Client: The target is 50S ribosomal protein L30 from Gemmatimonadota: MARNPVVGRQGPGHRAATIPAESEAKTLDVRQTRSSIGHPDTMRRTLRALGIRHHQQTVRVTNTESIRGMLYKVRHLIEVTPA

The starting nanobody, numbered sequentially along its chain, is: QVQLQESGGGLVMTGGSLRLSCAVSGRTSDINIVAWFRQAPGKEREFVSGMSWIIDFTYSADSVKDRFTISRDKTKNTVYLQMNSLKPEDTAVYYCAAKRFGGILSFPEPEAYSYWGQGTQVTVSS

Predicted complex (target, then binder):
């Protein structure tokens, strides 16, 4: 059983995460839902800086301007929910 | 595990500059953020400036963002705080702190930081 290592492109059904407004939630749960393989090193390092080391891992972050900037950089690879 | 040692504090006149250093040693692979906090007598410890240990990203408190710059020398595992246009209200003990991975990711909250240095005094005279 051979697997094709090619990471699929972001299809029409895959959308960037919506990051709740700061007024909506003070803290957020962030989960990596898409593989970082085939993406720029800056995106992989941003996931690591958020504390995400594994696909499907969830981390909790404060909903501040600085962290929202990091989330935006990886928005196509994550899911963000109010915590 | 992780040791932090601040240096570079001292007495400086209003309008002057200082550069603080924080030597970071030990298990540095555990570190996510390094930041500077300060505490003036009778006041709460407050966030000054922080940086990711992982990516080129910094965040500074509004009161200092146009005067203070945080940076790192990766070859020495040293974090700096360049303080320009100093004011008497910048007088405080300055602390270097490090946040390890795990827990809530937050830059300004001192409770998020696991490792603290002993502090270095900065005094800005009129």
């Amino acid at each position: 059983m051979a697997r094709n290592p090619v990471v699929g492109r972001q299809g029409p059904g895959h959308r960037a995460a919506t990051i709740p407004a700061e007024s909506e939630a003070k803290t957020l749960d962030v989960r990596q839902t898409r593989s970082s393989i085939g993406h720029p090193d800056t995106m992989r390092r941003t996931l690591r800086a958020l504390g995400i080391r594994h696909h499907q891992q969830t981390v909790r972050v404060t909903n501040t301007e600085s962290i929202r900037g990091m989330l935006y950089k990886v928005r196509h690879l994550i899911e963000v929910t109010p915590a | 595990q992780v040791q932090l040692q601040e240096s570079g504090g001292g007495l400086v006149m209003t309008g002057g500059s200082l550069r603080l250093s924080c030597a970071v040693s030990g298990r540095t692979s555990d570190i996510n953020i390094v930041a500077w906090f300060r505490q003036a007598p009778g006041k709460e410890r407050e966030f000054v400036s922080g940086m990711s240990w992982i990516i080129d990203f910094t965040y500074s408190a509004d009161s200092v963002k146009d005067r203070f710059t945080i940076s790192r020398d990766k070859t020495k595992n040293t974090v700096y705080l360049q303080m320009n246009s100093l004011k008497p209200e910048d007088t405080a003990v300055y602390y270097c702190a490090a946040k390890r991975f795990g827990g809530i990711l937050s830059f300004p909250e001192p409770e998020a930081y696991s490792y603290w240095g002993q502090g270095t005094q900065v005094t800005v005279s009129s």

Consultant: Every structure and every effect on binding here comes from computation, not experiment.

Client: Is complex formation favoured or disfavoured by I55Y with L105A?

Consultant: Strongly disfavoured, the prediction says. In the parent sequence, Ile55 in CDR2 rests against the target's helical Arg45, Thr46 and Ala49. Leu105 in CDR3 nestles among the target's Leu50, Val61 and Ile67, while its backbone hydrogen-bonds to Arg60 and Thr62. The mutant has no reliable pose. Tyrosine may crowd the helix and alanine may leave a hydrophobic gap, but their effects can't be separated.

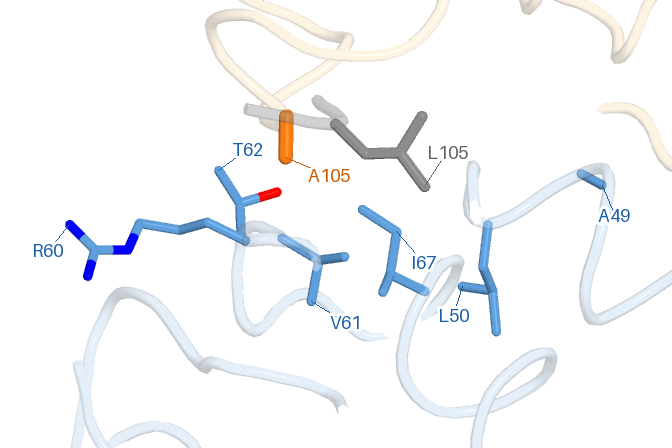
L105A is laid onto the parent's pose near target Leu50, Val61 and Ile67, with the old side chain gray, the new one orange and target residues blue. Each close-up shows one of several predicted models, with close polar atoms joined by dashes; the text follows the consensus of the predictions, so the two can differ.

Client: True or false: G103E with L105W would boost affinity.

Consultant: False; predicted affinity drops sharply. The binder's Gly103, in CDR3, only grazes target Arg60. Glutamate could in principle pair with that arginine, but no dependable complex emerges. Tryptophan may be too large for the leucine's niche, or the loop may need glycine's flexibility.

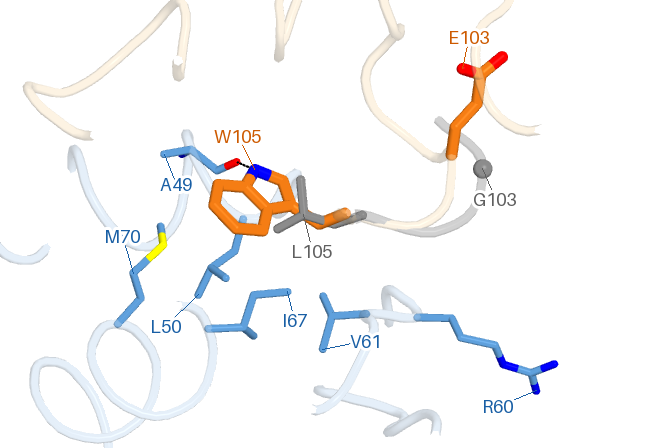
L105W and G103E are shown with target Leu50, Arg60, Val61 and Ile67.

Client: Is the I55T mutant a worse binder than the parent sequence?

Consultant: Yes, it is predicted to bind far worse. This change alone leaves the binder without a convincing placement. Threonine keeps isoleucine's branching but is shorter and polar, so I infer that the target's Arg45, Thr46 and Ala49 need fuller nonpolar cover.

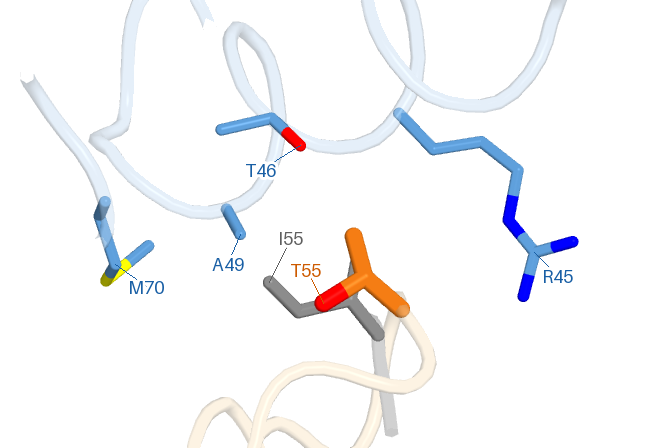
I55T is shown with target Arg45, Thr46, Ala49 and Met70.

Client: What does N32V do to binding?

Consultant: It strengthens predicted binding, and the mutant becomes the parent sequence. Asn32 in CDR1 hydrogen-bonds to the backbone of target Ala49, whereas valine makes nonpolar contact with that residue. The binder's Ile54 also gains packing against target Arg45, and its Phe101 against target Arg53. The benefit may come from how these neighbours settle as much as from valine itself.

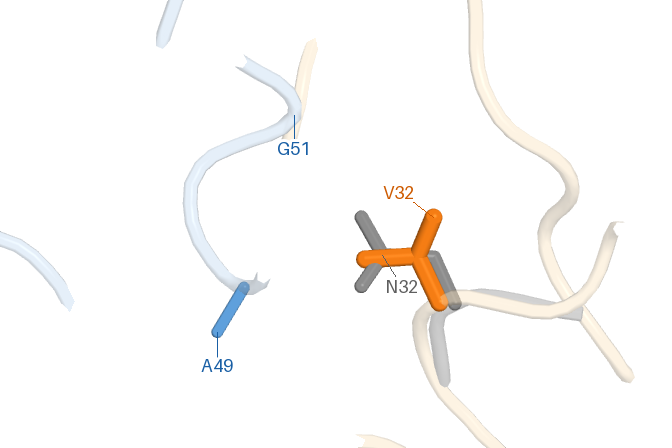
N32V is shown with target Ala49 and Gly51.

Client: Is the Y59D mutant likely to gain or lose affinity?

Consultant: It is predicted to gain, so Asp59 is carried forward. Tyr59 in CDR2 simply leans on the target's Ser66. Aspartate keeps that contact and adds a hydrogen bond, which suggests that a short polar side chain suits this serine better than a large ring.

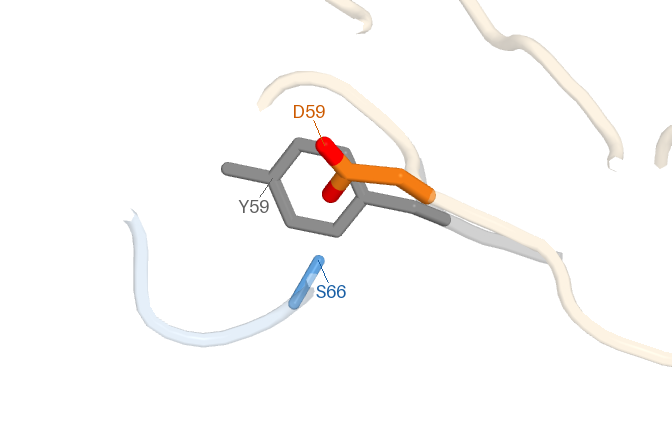
Y59D is shown with target Ser66.

Client: Do F57Y and L105F together favour or disfavour the complex?

Consultant: They heavily disfavour it in the model. Phe57 in CDR2 lies against target Ser66 and Met70, and Leu105 occupies its hydrophobic niche, but the mutant can't be placed with confidence. Tyrosine adds only a hydroxyl, so I suspect the rigid ring at 105, though neither change is tested alone.

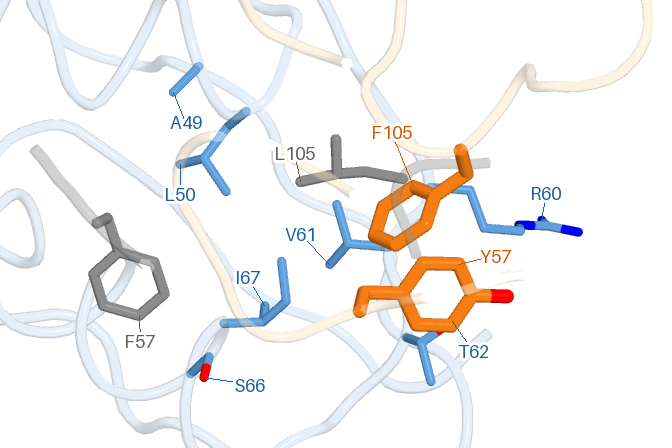
L105F and F57Y are shown with target Leu50, Val61, Ser66 and Ile67.

Client: True or false: F57G would raise affinity.

Consultant: False; computed affinity stays about level, and the parent sequence stands. Glycine gives up the ring's contacts with target Ser66 and Met70 and forms no lasting replacement. Apparently that ring contributes little overall, even though it touches the target.

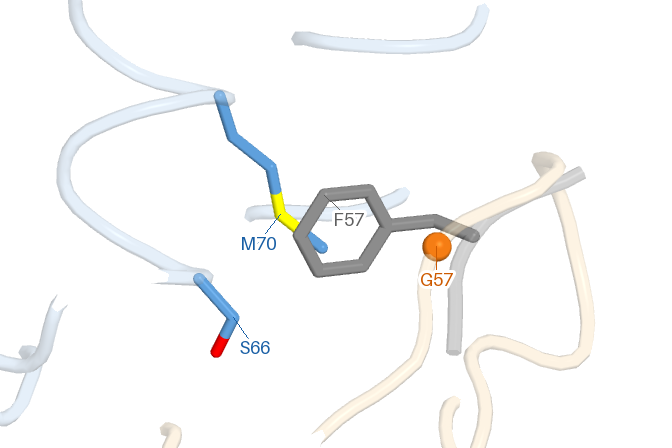
F57G is shown with target Ser66 and Met70.

Client: Does S52M make a worse binder than the parent sequence?

Consultant: Yes, predicted binding is worse. Ser52 in CDR2 just brushes target Ala49. Methionine reaches both Ala49 and Met70, and the binder's Phe57 picks up target Gly69 and Lys73. These added contacts don't explain the loss, although accommodating methionine beside Phe57 might carry a cost.

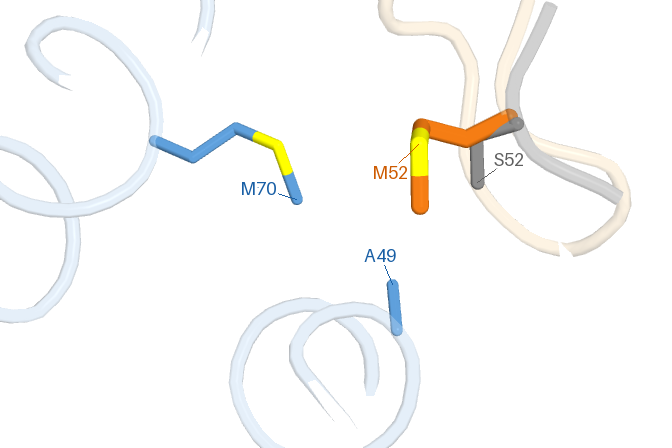
S52M is shown with target Ala49 and Met70.

Client: How does V34I affect binding?

Consultant: Predicted binding holds steady, so valine stays. Neither side chain at this CDR1 position keeps in contact with the target, and the extra carbon presumably has nothing to engage across the interface.

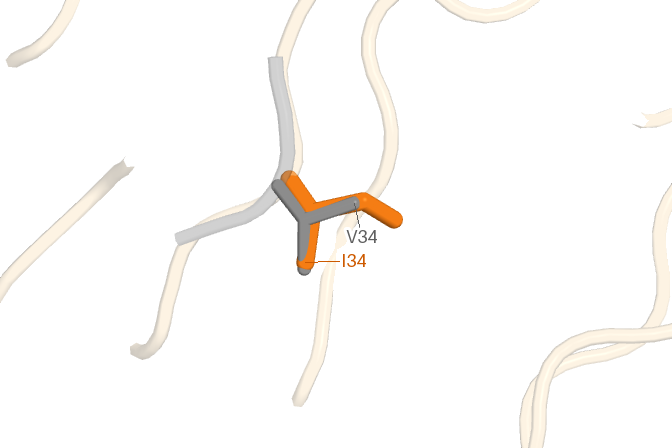
V34I is shown with no target residue close enough to be drawn.

Client: Would you expect F101L to gain or lose affinity?

Consultant: It is expected to lose a great deal. Phe101 in CDR3 spans target Arg48, at the helix end, and Gly51 and Arg53 in the following loop. Leucine keeps the loop contacts but misses Arg48. A broad aromatic face can lie against arginine side chains, and hydrophobicity alone seems a poor substitute.

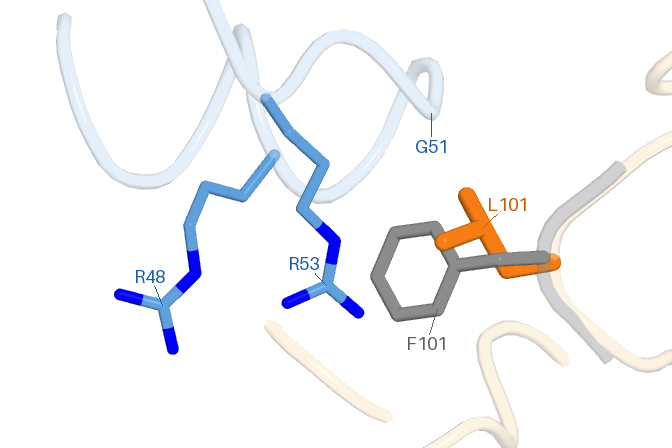
F101L is shown with target Arg48, Gly51 and Arg53.

Client: Is complex formation favoured by I55R with F57E?

Consultant: No, it is predicted to be strongly disfavoured, with no trustworthy pose. Both changes put charges where the binder had nonpolar contacts, with target Arg45, Thr46 and Ala49 at 55 and with Ser66 and Met70 at 57. Arginine near the target's Arg45 is my suspect, given how sensitive 55 is, but glutamate may contribute.

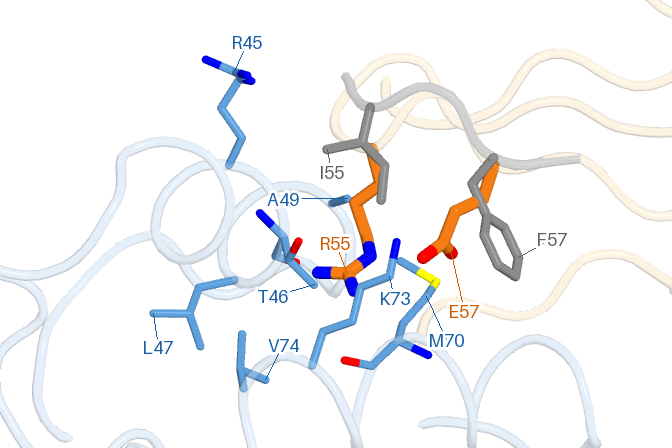
I55R and F57E are laid onto the parent's pose near target Arg45, Thr46, Ala49 and Met70.

Client: True or false: I54Q would improve affinity.

Consultant: False; modelled affinity goes down. Ile54 in CDR2 covers target Arg45, Arg48 and Ala49, while glutamine retains only the last two. Arginine has a hydrocarbon stem beneath its charged tip, and isoleucine probably fits against those stems better than a polar amide does.

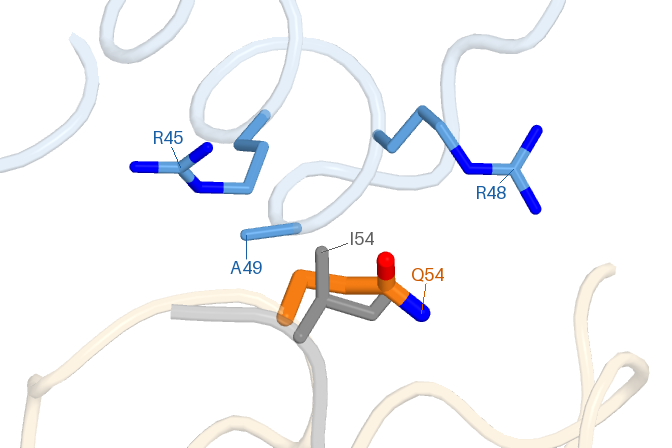
I54Q is shown with target Arg45, Arg48 and Ala49.

Client: With F57I and I104T, is the binder worse than the parent sequence?

Consultant: No, it is predicted to bind better, and both changes are carried forward. Ile57 keeps the contact with target Met70 but lets go of Ser66. In CDR3, Thr104 still meets the target strand at Arg60 and Val61, losing isoleucine's contact with Thr62. Threonine suits strand-like backbones and partly exposed sites, but the contacts don't account for the gain, and neither change can take sole credit.

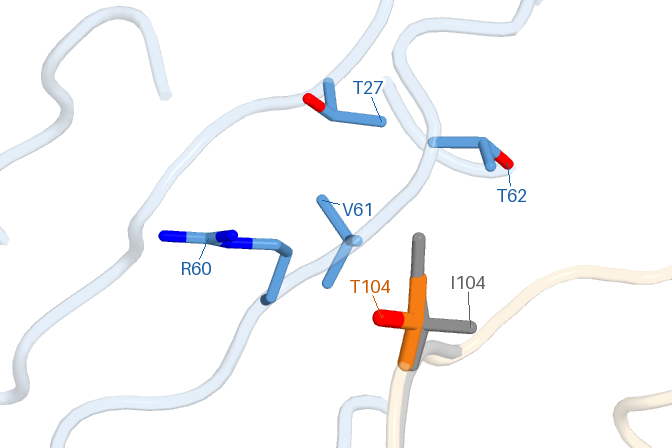
I104T is shown with target Arg60, Val61 and Thr62.

Client: What does S52G do to binding?

Consultant: It greatly weakens predicted binding. Only serine's marginal contact with target Ala49 disappears, which seems too little to explain the drop. Glycine may loosen CDR2, the loop that presents Ile54 and Ile55 to the target helix.

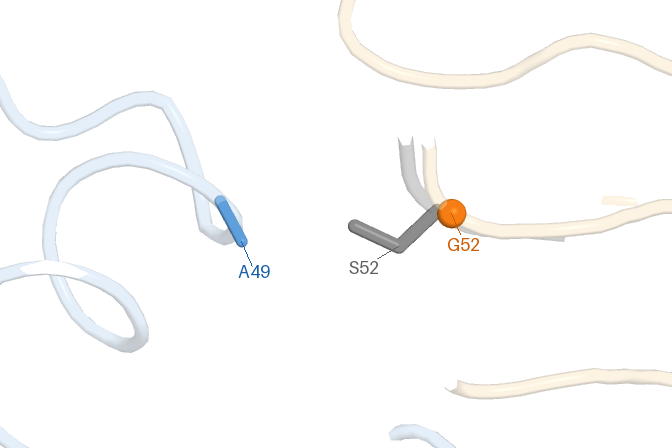
S52G is shown with target Ala49.

Client: On the current parent sequence, is S52M likely to gain or lose affinity?

Consultant: Likely neither; predicted affinity holds, and serine stays. Methionine again reaches target Ala49 and Met70. Elsewhere, the binder's Ile57 gains target Ser66, Phe101 gains Ala49 and Leu105 gains Met70. Meanwhile its Ile54 loses packing on target Arg45, and Phe101 loses Arg48 and Arg53. These shifts may cancel out. The same change is predicted to be harmful in the parent with Phe57 and Ile104, so its effect seems to depend on its surroundings.

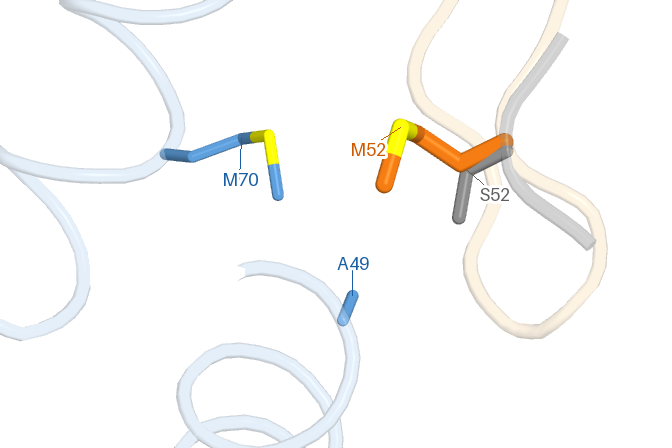
S52M is shown with target Ala49 and Met70.

Client: Is complex formation favoured or disfavoured by V32N?

Consultant: Neither; the prediction is essentially unchanged, and valine stays. Asparagine trades valine's packing on target Ala49 for the original hydrogen bond to its backbone. Valine's earlier advantage evidently doesn't extend to this background, where either way of meeting Ala49 serves.

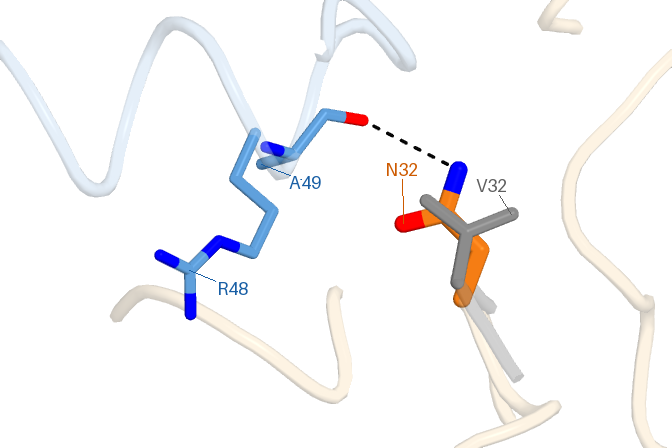
V32N is shown with target Arg48 and Ala49.

Client: Which design comes out best overall?

Consultant: The one carrying N32V, F57I, Y59D and I104T. It has a confidently modelled interface and is predicted to bind far better than the start: QVQLQESGGGLVMTGGSLRLSCAVSGRTSDIVIVAWFRQAPGKEREFVSGMSWIIDITDSADSVKDRFTISRDKTKNTVYLQMNSLKPEDTAVYYCAAKRFGGTLSFPEPEAYSYWGQGTQVTVSS

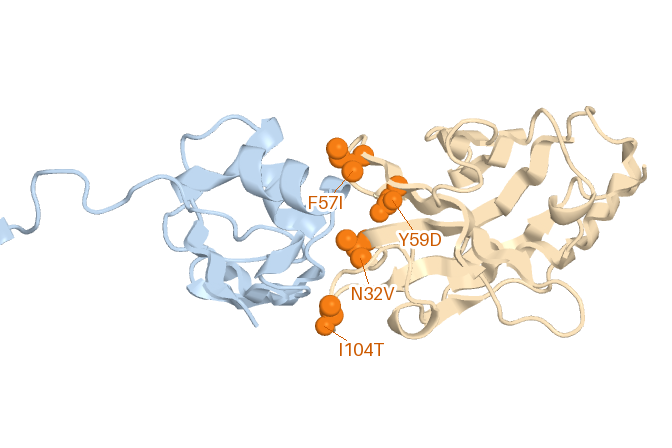
The final complex shows the target in pale blue, the binder in pale orange and the side chains that differ from the start as orange spheres.

Client: What does this target want from a binder?

Consultant: The predictions favour nonpolar cover for the target helix from Arg45 to Ala49, supplied by isoleucines at binder positions 54 and 55. They also favour an aromatic ring at 101, across target Arg48, Gly51 and Arg53. Leucine at 105 fits among target Leu50, Val61 and Ile67 while its backbone pairs with Arg60 and Thr62. Every mutant replacing it fares badly, though always alongside another change.

Around that core, they favour aspartate at 59 beside target Ser66, although its hydrogen bond is absent from the final model, and Ile57 together with Thr104. Position 32 accepts valine or asparagine, and serine is the safest choice at 52. They argue against polar replacements at 54 or 55, leucine at 101 and glycine at 52, and against assuming that more contacts mean higher predicted affinity.